The target is subunit C of NADH-quinone oxidoreductase from Actinomycetota, part of respiratory complex I, and the sequence used here may cover only one domain of it. The site spans a group of strands, a helical segment and the loops around them, a surface that mixes charged side chains with leucines and prolines. The binder is a helical minibinder of 93 residues.

Target sequence: MTDEVHADEVHTDEGSSAAPGHPTLRALAEAFPSVGWEEFRPPAGPYQPIAHVDRGDLVAFLTAARDAGFETFVDLCGVDHLGRRPRFEVVIGILSIRDRLRLRIRVPVPGDDPVVPTITGVYAGANFYERETWDLFGIEFEGHPDLARLLLPDDWEGHPLRKDYGVGSVPVQFKAAHRVR

Starting binder: SAFERLLDEAEELLEEVVADAEDDDDHEEGERFFSSIRLARRVSGRRGDERRYKRALYFLLRHLERFVEYYDIDERQARRAAAIKAHIYELLR

In silico complex, binder last:
């Protein structure tokens, strides 16, 4: 009995799905080949490339981005994609003043395990934004020094920006709510 | 109240701008601005907690600024956004 000869190929590093043009971003893409890239050119806002980063790579990616010149933390917020898997995202904005370049990081987060690492060790300015996100969406930031409610009263039940929150489900239909009736 | 009127004005601006926008990923910035308005309304009844009140105003300001950065707004809408920002700054004083 003879086995078929299989041409096993050498391991191939997977590149980014859409490699960025900017040299700084290309260096990040080469260092993190599992990261997906997307370009965003809003009609009125700044050019803002997007990196899709798994939560397991997040701290390492942000550390490398900071060391590459993205020293300014801009924003961190949650998103609930109720009908999608993974259900949640954490969206982070950072800025390189030197390169005059913004970078948006999108981190998918599972609905049944809504945990990501804190980024406060990379960007201290994220502290209150992580508390806001936990407060509103119930996404936990593992390692945060004081993950407590920030905007809602301490006795509030639940996380009101989740799209399946009681009467709070209306916000998840934002696009439908603003359509002309 | 003046605070509630500020939030009404912010919500009206949001609704107008988003109604004009093309259906795309820009809606995350709209959702965040809407969320900031909702939360500001929620904490307004707790004015005895000055820190939560001011944090809600900073949250609102940040998301208004990002909203107008990402959406294509006209000159009238820009003036309305500037007026809302001025009012937020007055309340933060």
């Amino acid at each position: 009995m003879t086995d078929e000869v299989h041409a096993d190929e050498v391991h191939t590093d997977e590149g980014s799905s859409a490699a960025p043009g900017h040299p700084t971003l290309r260096a990040l893409a080469e260092a993190f080949p599992s990261v997906g890239w997307e370009e965003f050119r809003p009609p009125a806002g700044p050019y803002q490339p997007i990196a899709h980063v798994d939560r397991g790579d997040l701290v390492a990616f942000l550390t490398a981005a900071r060391d590459a010149g993205f020293e300014t933390f801009v924003d961190l917020c949650g998103v609930d994609h109720l009908g999608r898997r993974p259900r949640f995202e954490v969206v982070i904005g950072i800025l390189s003043i030197r390169d005059r370049l913004r970078l948006r990081i999108r981190v998918p987060v599972p609905g049944d395990d809504p945990v990501v690492p804190t980024i406060t060790g990379v960007y201290a300015g994220a502290n209150f934004y992580e508390r806001e996100t936990w407060d509103l969406f119930g996404i936990e930031f593992e390692g945060h020094p004081d993950l407590a409610r920030l905007l809602l009263p301490d006795d509030w039940e639940g996380h009101p920006l989740r799209k399946d929150y009681g009467v709070g489900s209306v916000p998840v239909q934002f696009k439908a709510a603003h359509r002309v009736r | 109240s003046a605070f509630e009127r500020l939030l009404d004005e912010a919500e009206e601006l949001l609704e107008e701008v988003v109604a004009d926008a093309e259906d795309d990923d820009d809606h995350e910035e709209g959702e965040r601005f809407f969320s900031s308005i909702r939360l500001a309304r929620r904490v307004s009844g707790r004015r005895g907690d000055e820190r939560r009140y001011k944090r809600a105003l900073y949250f609102l300001l940040r998301h208004l600024e990002r909203f107008v950065e990402y959406y294509d707004i006209d000159e009238r809408q820009a003036r309305r956004a500037a007026a809302i920002k001025a009012h937020i700054y007055e309340l933060l004083r």

Every structure and binding effect described here is a computer prediction, and none has been measured. Each trial makes one or more substitutions in the working design, the best binder so far, and is compared with it. At the outset this is the starting binder, which cannot be placed on the target with confidence.

Trial 1 makes R55L in the binder's third helix, and the predicted effect is negative. Leucine replaces a long, positive side chain with a shorter hydrophobic one that cannot donate hydrogen bonds. Neither version has a reliable position on the target, so the loss cannot be traced to a contact.

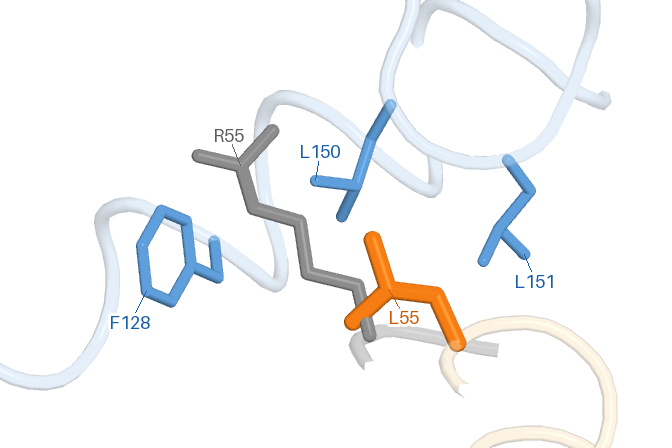
R55L near target F128, L150 and L151, with the old side chain in gray, the new one in orange and target residues in blue. The close-ups each come from a single predicted structure, whose polar contacts are dashed; the text counts only contacts that most of the models share.

Trial 2 tries R55F, which is also expected to hurt. The placement stays uncertain with an aromatic ring here. Since two quite different hydrophobic residues both fall short, arginine's charge or hydrogen bonding may matter, although comparisons between poorly placed models are weak evidence. The binder keeps R55.

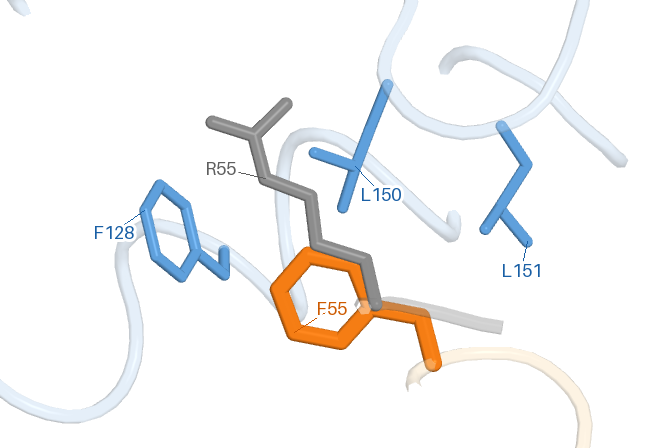
R55F with target F128, L150 and L151.

Trial 3 combines D26N/F34Y/Y70D, and predicted affinity is lower. The binder loses a negative charge in a loop, gains a hydroxyl in its second helix and trades a ring for a carboxylate in its third. There is still no trustworthy complex to inspect, and the three effects cannot be separated.

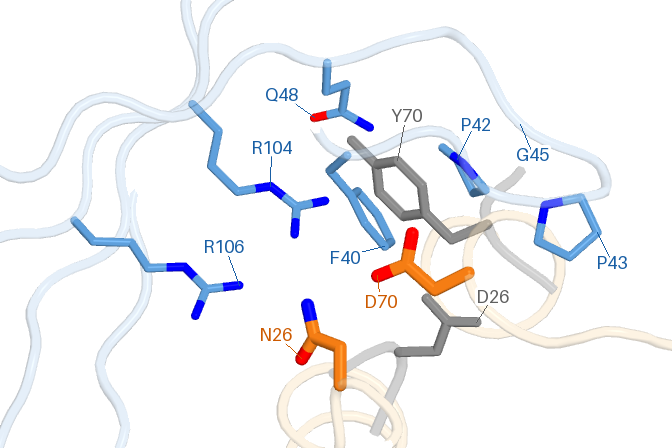
Y70D and D26N with target F40, P42, P43, G45, Q48, R104 and R106.

Trial 4 makes G48L/E69R, a pair predicted to improve binding. For the first time the binder has a credible place on the target. Its L48, in the loop before the third helix, rests against target P153, giving the proline ring a nonpolar partner that glycine could not supply. Binder R69, in the third helix, only grazes target A44, G45 and P46. The leucine has the clearer contact, but the charge reversal could matter too, and neither is tested alone. Both enter the working design.

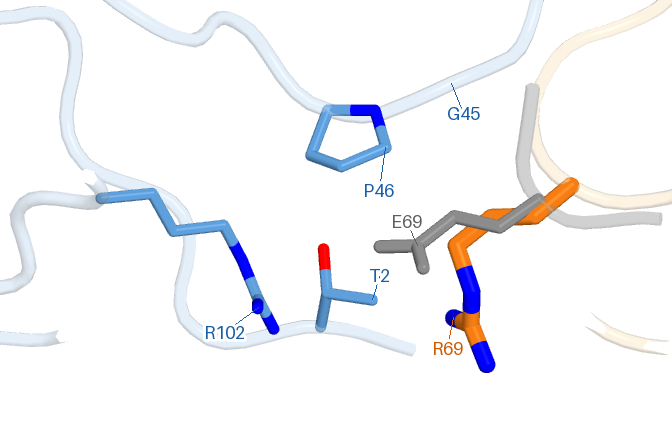
E69R with target T2, G45, P46 and R102.

Trial 5 tests D26N alone, and it is predicted to weaken binding. In the working design, binder D26 lies against target F40 and forms a salt bridge with R104. Asparagine has nearly the same shape but no charge, and with it the placement becomes uncertain again. In this arrangement of the loop, the salt bridge probably helps hold the binder in position.

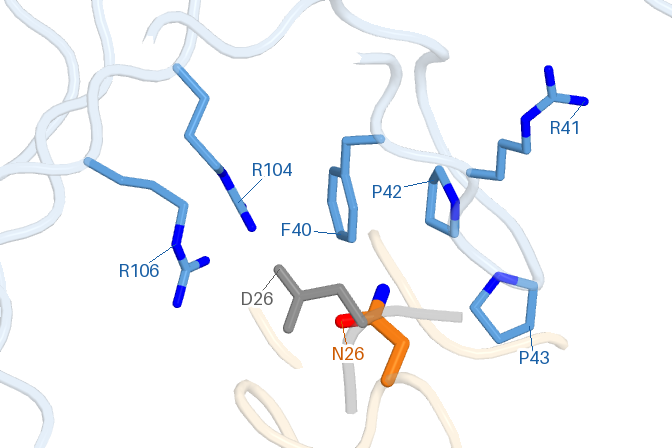
D26N with target F40, R41, P42, P43, R104 and R106.

Trial 6 brings in S35A/L39Y/R66Q, and predicted affinity is much lower. In the binder's second helix, S35 had touched target L161, and L39 had nestled against L136 and P160. In the third, R66 had paired with target D75, though it also sat near the like charge of R104. The variant has no dependable binding position. Tyrosine may be too bulky for the leucine's place, and glutamine cannot keep the salt bridge, but the blame cannot be divided among the three.

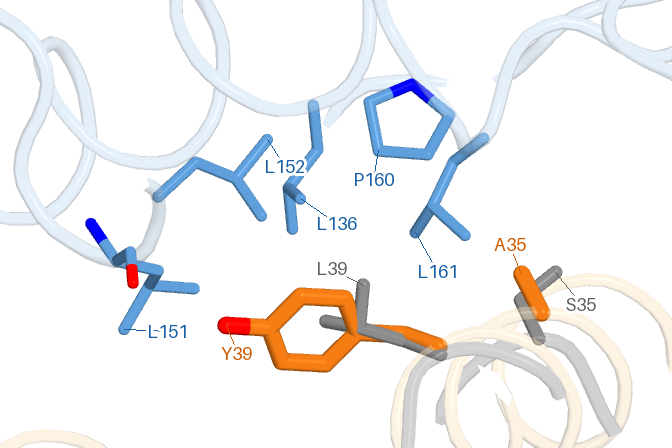
L39Y and S35A with target L136, L151, L152, P160 and L161.

In trial 7, F34V is expected to hurt badly. Binder F34, in the second helix, had been lying against V172, F174 and A177 near the target's C terminus. Valine is hydrophobic too, but it has less reach, and its branch next to the backbone suits helices poorly. Lost packing or a less stable helix could explain why the binder no longer settles convincingly on the target.

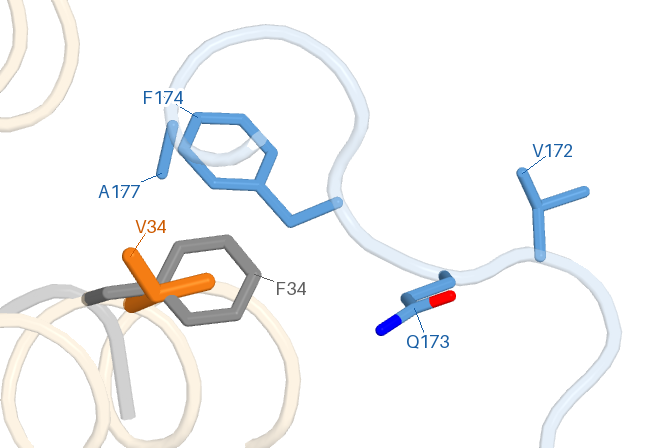
F34V with target V172, Q173, F174 and A177.

Trial 8 pairs L39V/F59E, with a strongly negative predicted effect. Binder L39 and F59 come from different helices and meet at target L136, with F59 also touching L161 and E132. Valine shortens one side chain, while glutamate puts a negative charge among leucines and beside another glutamate. The binder's position is again unresolved. The chemistry makes F59E the likelier cause, although this trial does not isolate it.

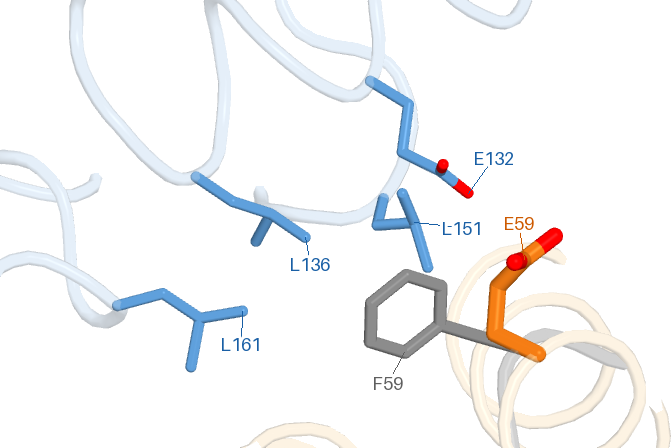
F59E in an overlay with target E132, L136, L151 and L161.

Trial 9 makes E29R/R62M, which is predicted to impair binding severely. Binder E29 had formed a salt bridge with target R104, while binder R62 had formed one with target E132 and leaned on Y129. Arginine at 29 would turn an attraction into a repulsion, and methionine at 62 keeps a long chain but drops the charge. Either could account for the loss of a well-defined complex.

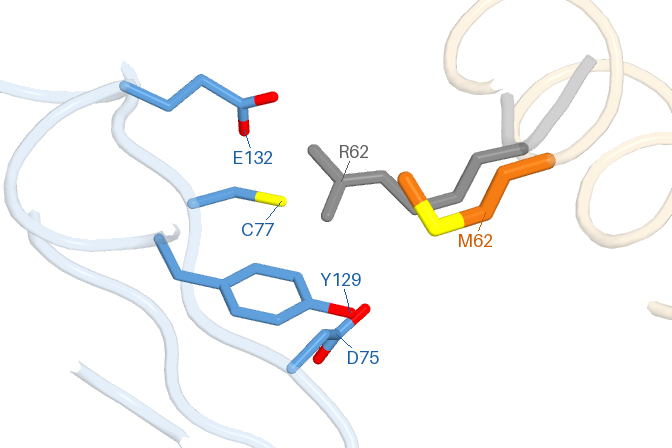
R62M in an overlay with target D75, C77, Y129 and E132.

Trial 10 makes R52M, and predicted affinity falls. Binder R52, early in the third helix, shows how many jobs one arginine can do. It runs along target L151, L152 and P153, hydrogen bonds to the backbone of L152 and forms a salt bridge with D154. Methionine could imitate the packing but neither polar interaction, which may be why the variant cannot be placed reliably. None of the substitutions from trials 5 to 10 is kept.

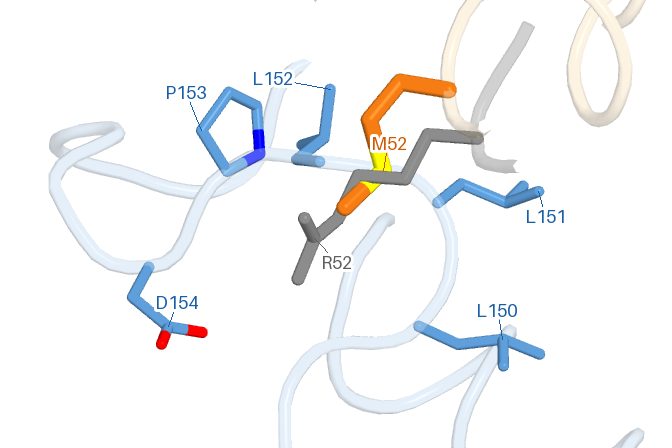
R52M with target L150, L151, L152, P153 and D154.

Trial 11 makes D24N, which is predicted to strengthen binding greatly. This binder loop residue has no lasting contact with the target before or after, so the changes lie with its neighbors. Binder A21 now meets target P43, D25 meets P42, and D26 forms a backbone-to-backbone hydrogen bond with R41. Farther away, binder R55 gives up its packing on target L151. Removing one charge from a very acidic stretch may let the loop take a shape that fits the target's proline-rich loop. N24 joins the working design.

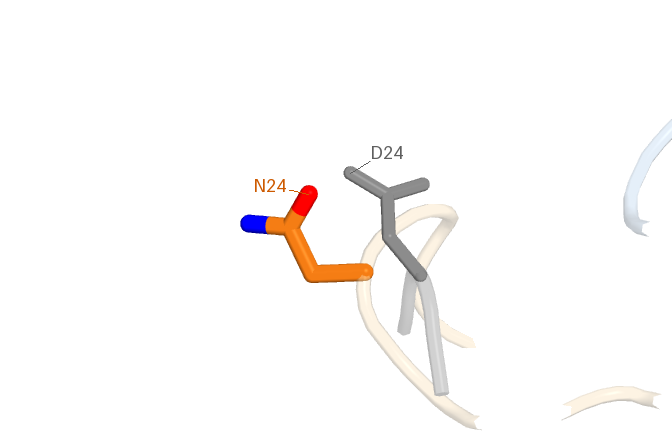
D24N, with no target residue close enough to be drawn.

Trial 12 makes I73V, and predicted affinity is essentially unchanged. The position lies in a loop after the binder's third helix, and neither residue keeps up a contact with the target. Removing one methyl group here appears to matter little, and the working design retains I73.

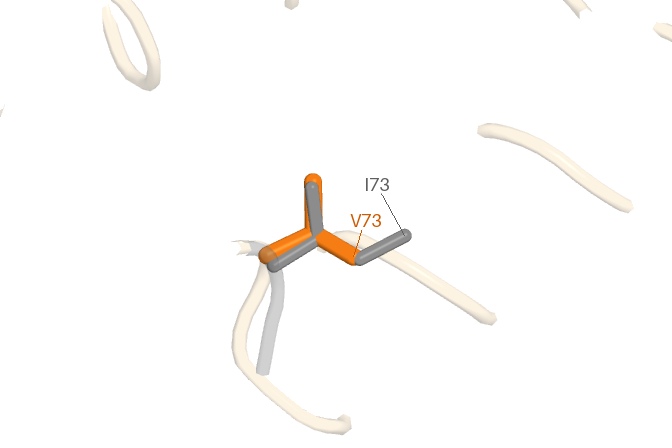
I73V, with no target residue near enough to show.

Trial 13 makes D26E/H27D, and the predicted effect is strongly negative. Binder D26 had been resting on target F40 and R41 and hydrogen bonding to the R41 backbone, while H27 brushed P43, F174 and A177. Neither replacement holds a contact, and the binder sits differently on the target. Glutamate preserves the charge at 26, so charge alone is not enough to protect this loop. The longer side chain, the added acid at 27 or both may upset its shape.

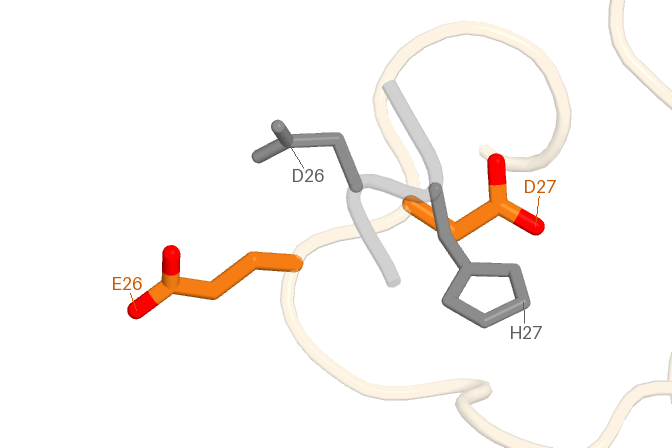
D26E/H27D in an overlay of the two binders, with no target residue close enough to be drawn.

Trial 14 combines D26N/S35N/A56I, and together they are expected to help. Binder I56, in the third helix, packs against target L151, which alanine had hardly reached. Binder N35 touches target L161 as serine did. Binder N26 keeps the packing on target F40 and R41 and the backbone-to-backbone bond, though it loses a second hydrogen bond to R41. The larger hydrophobic side chain at 56 is a plausible source of the gain, but it is not tested separately. All three are carried forward.

Recall that D26N alone was predicted to hurt in trial 5, when D26 had a salt bridge to target R104. With N24 in place, that bridge is already absent, so the charge may now be dispensable. Alternatively, the other two substitutions may outweigh a remaining cost.

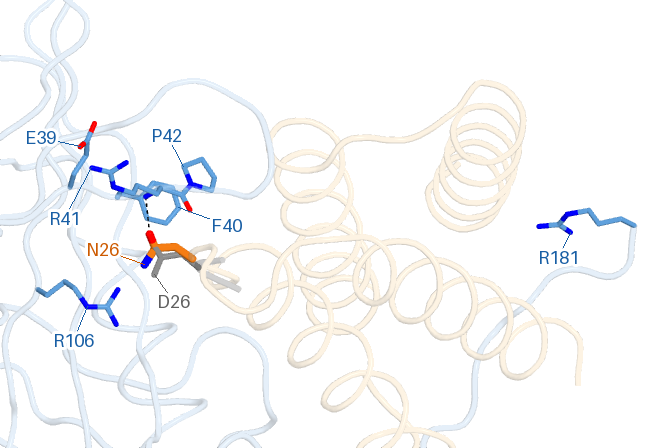
D26N with target E39, F40, R41, P42, R106 and R181.

Trial 15 makes Y70D alone, and the predicted effect is about neutral. Binder Y70, at the end of the third helix, lies against target F40, P42 and P46 and hydrogen bonds to Q48. Aspartate retains only the P42 contact among these, but it keeps a backbone-to-backbone bond with target A44 and adds one with G45. Meanwhile binder E28 picks up the contact with target F40. These gains may offset the missing ring, and with no clear advantage to the change, Y70 stays.

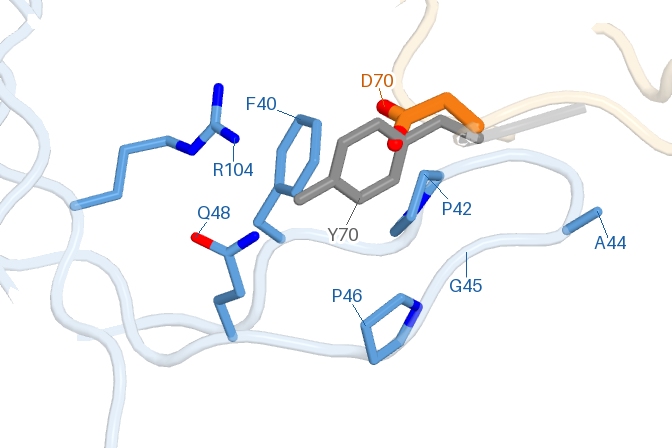
Y70D with target F40, P42, A44, G45, P46, Q48 and R104.

Trial 16 makes A40R/Y53Q, a pair predicted to weaken binding sharply. These positions, in the binder's second and third helices, have no persistent target contact in either version. Even so, the binder shifts, and its A21 and D25 lose their hold on target P42 and P43. Direct contacts at the substituted positions do not explain this. One possibility is a change in how the binder's own helices fit together.

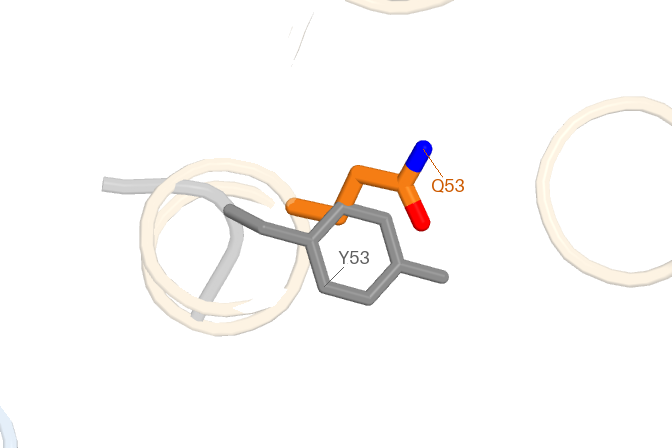
Y53Q in an overlay of the two binders, with no target residue near enough to show.

Trial 17 makes R62F, and predicted affinity is far lower. Binder R62 had combined packing on target Y129 with a salt bridge to E132. Phenylalanine keeps neither and instead lies against target D75, a poor partner for a nonpolar ring. Binder A21 and D25 also come away from target P42 and P43. This single substitution suggests that the acidic surroundings call for a positive side chain, which fits the result with methionine in trial 9.

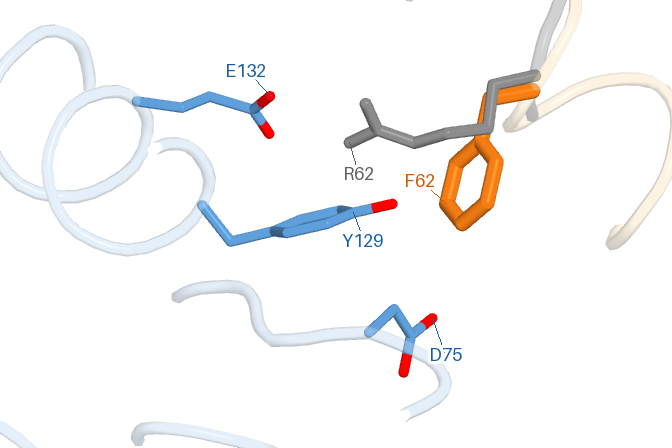
R62F with target D75, Y129 and E132.

The best design overall is the one from trial 14, carrying D24N/D26N/S35N/G48L/A56I/E69R. It has a confidently modelled interface, and its predicted affinity is much higher than that of the starting binder.

Final binder: SAFERLLDEAEELLEEVVADAEDNDNHEEGERFFNSIRLARRVSGRRLDERRYKRILYFLLRHLERFVRYYDIDERQARRAAAIKAHIYELLR

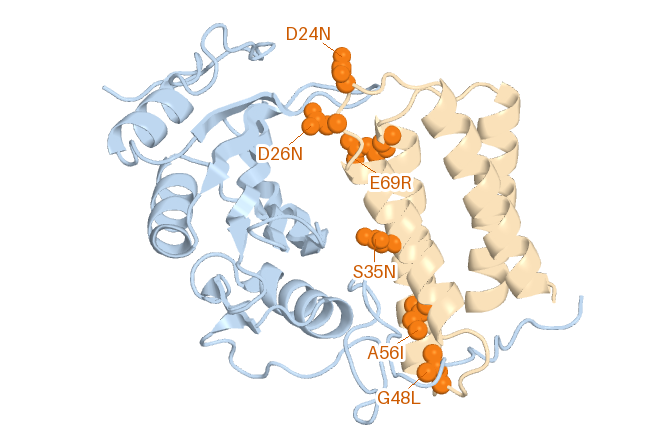
The whole final complex, with the target in pale blue, the binder in pale orange and side chains that differ from the start as orange spheres.

The predictions favor a binder that covers the target's hydrophobic patch at L136, L151, P160 and L161 with nonpolar side chains, here L39, I56 and F59. Binder L48 and V43 extend that coverage to target P153 and W156. Around the patch, the target's acids are matched by arginines: binder R62 with E132, R52 with D154, R46 with D155, and R32 and R66 with D75. Binder R42, R52 and R55 also hydrogen bond to the target backbone. The target's positive residues take glutamates, with binder E28 at R104 and R106, E29 at R104 and E31 at K163. Several of these pairings are seen in the model but never tested alone.

At target F40 to P46, the predictions favor a closely fitting binder loop, with neutral asparagine at 24 and a short side chain at 26 whose backbone bonds to target R41. Position 70 is more tolerant, accepting tyrosine or aspartate. The changes to avoid are hydrophobic replacements for binder R52, R62 and, less certainly, R55, and shrinking F34, even though it makes no steady contact in the final model. Combinations that put charge into the hydrophobic patch, reverse E29 or add acid to the binder loop also fare poorly. Positions away from the target deserve care as well, since changes there produce both a large predicted gain and a large predicted loss.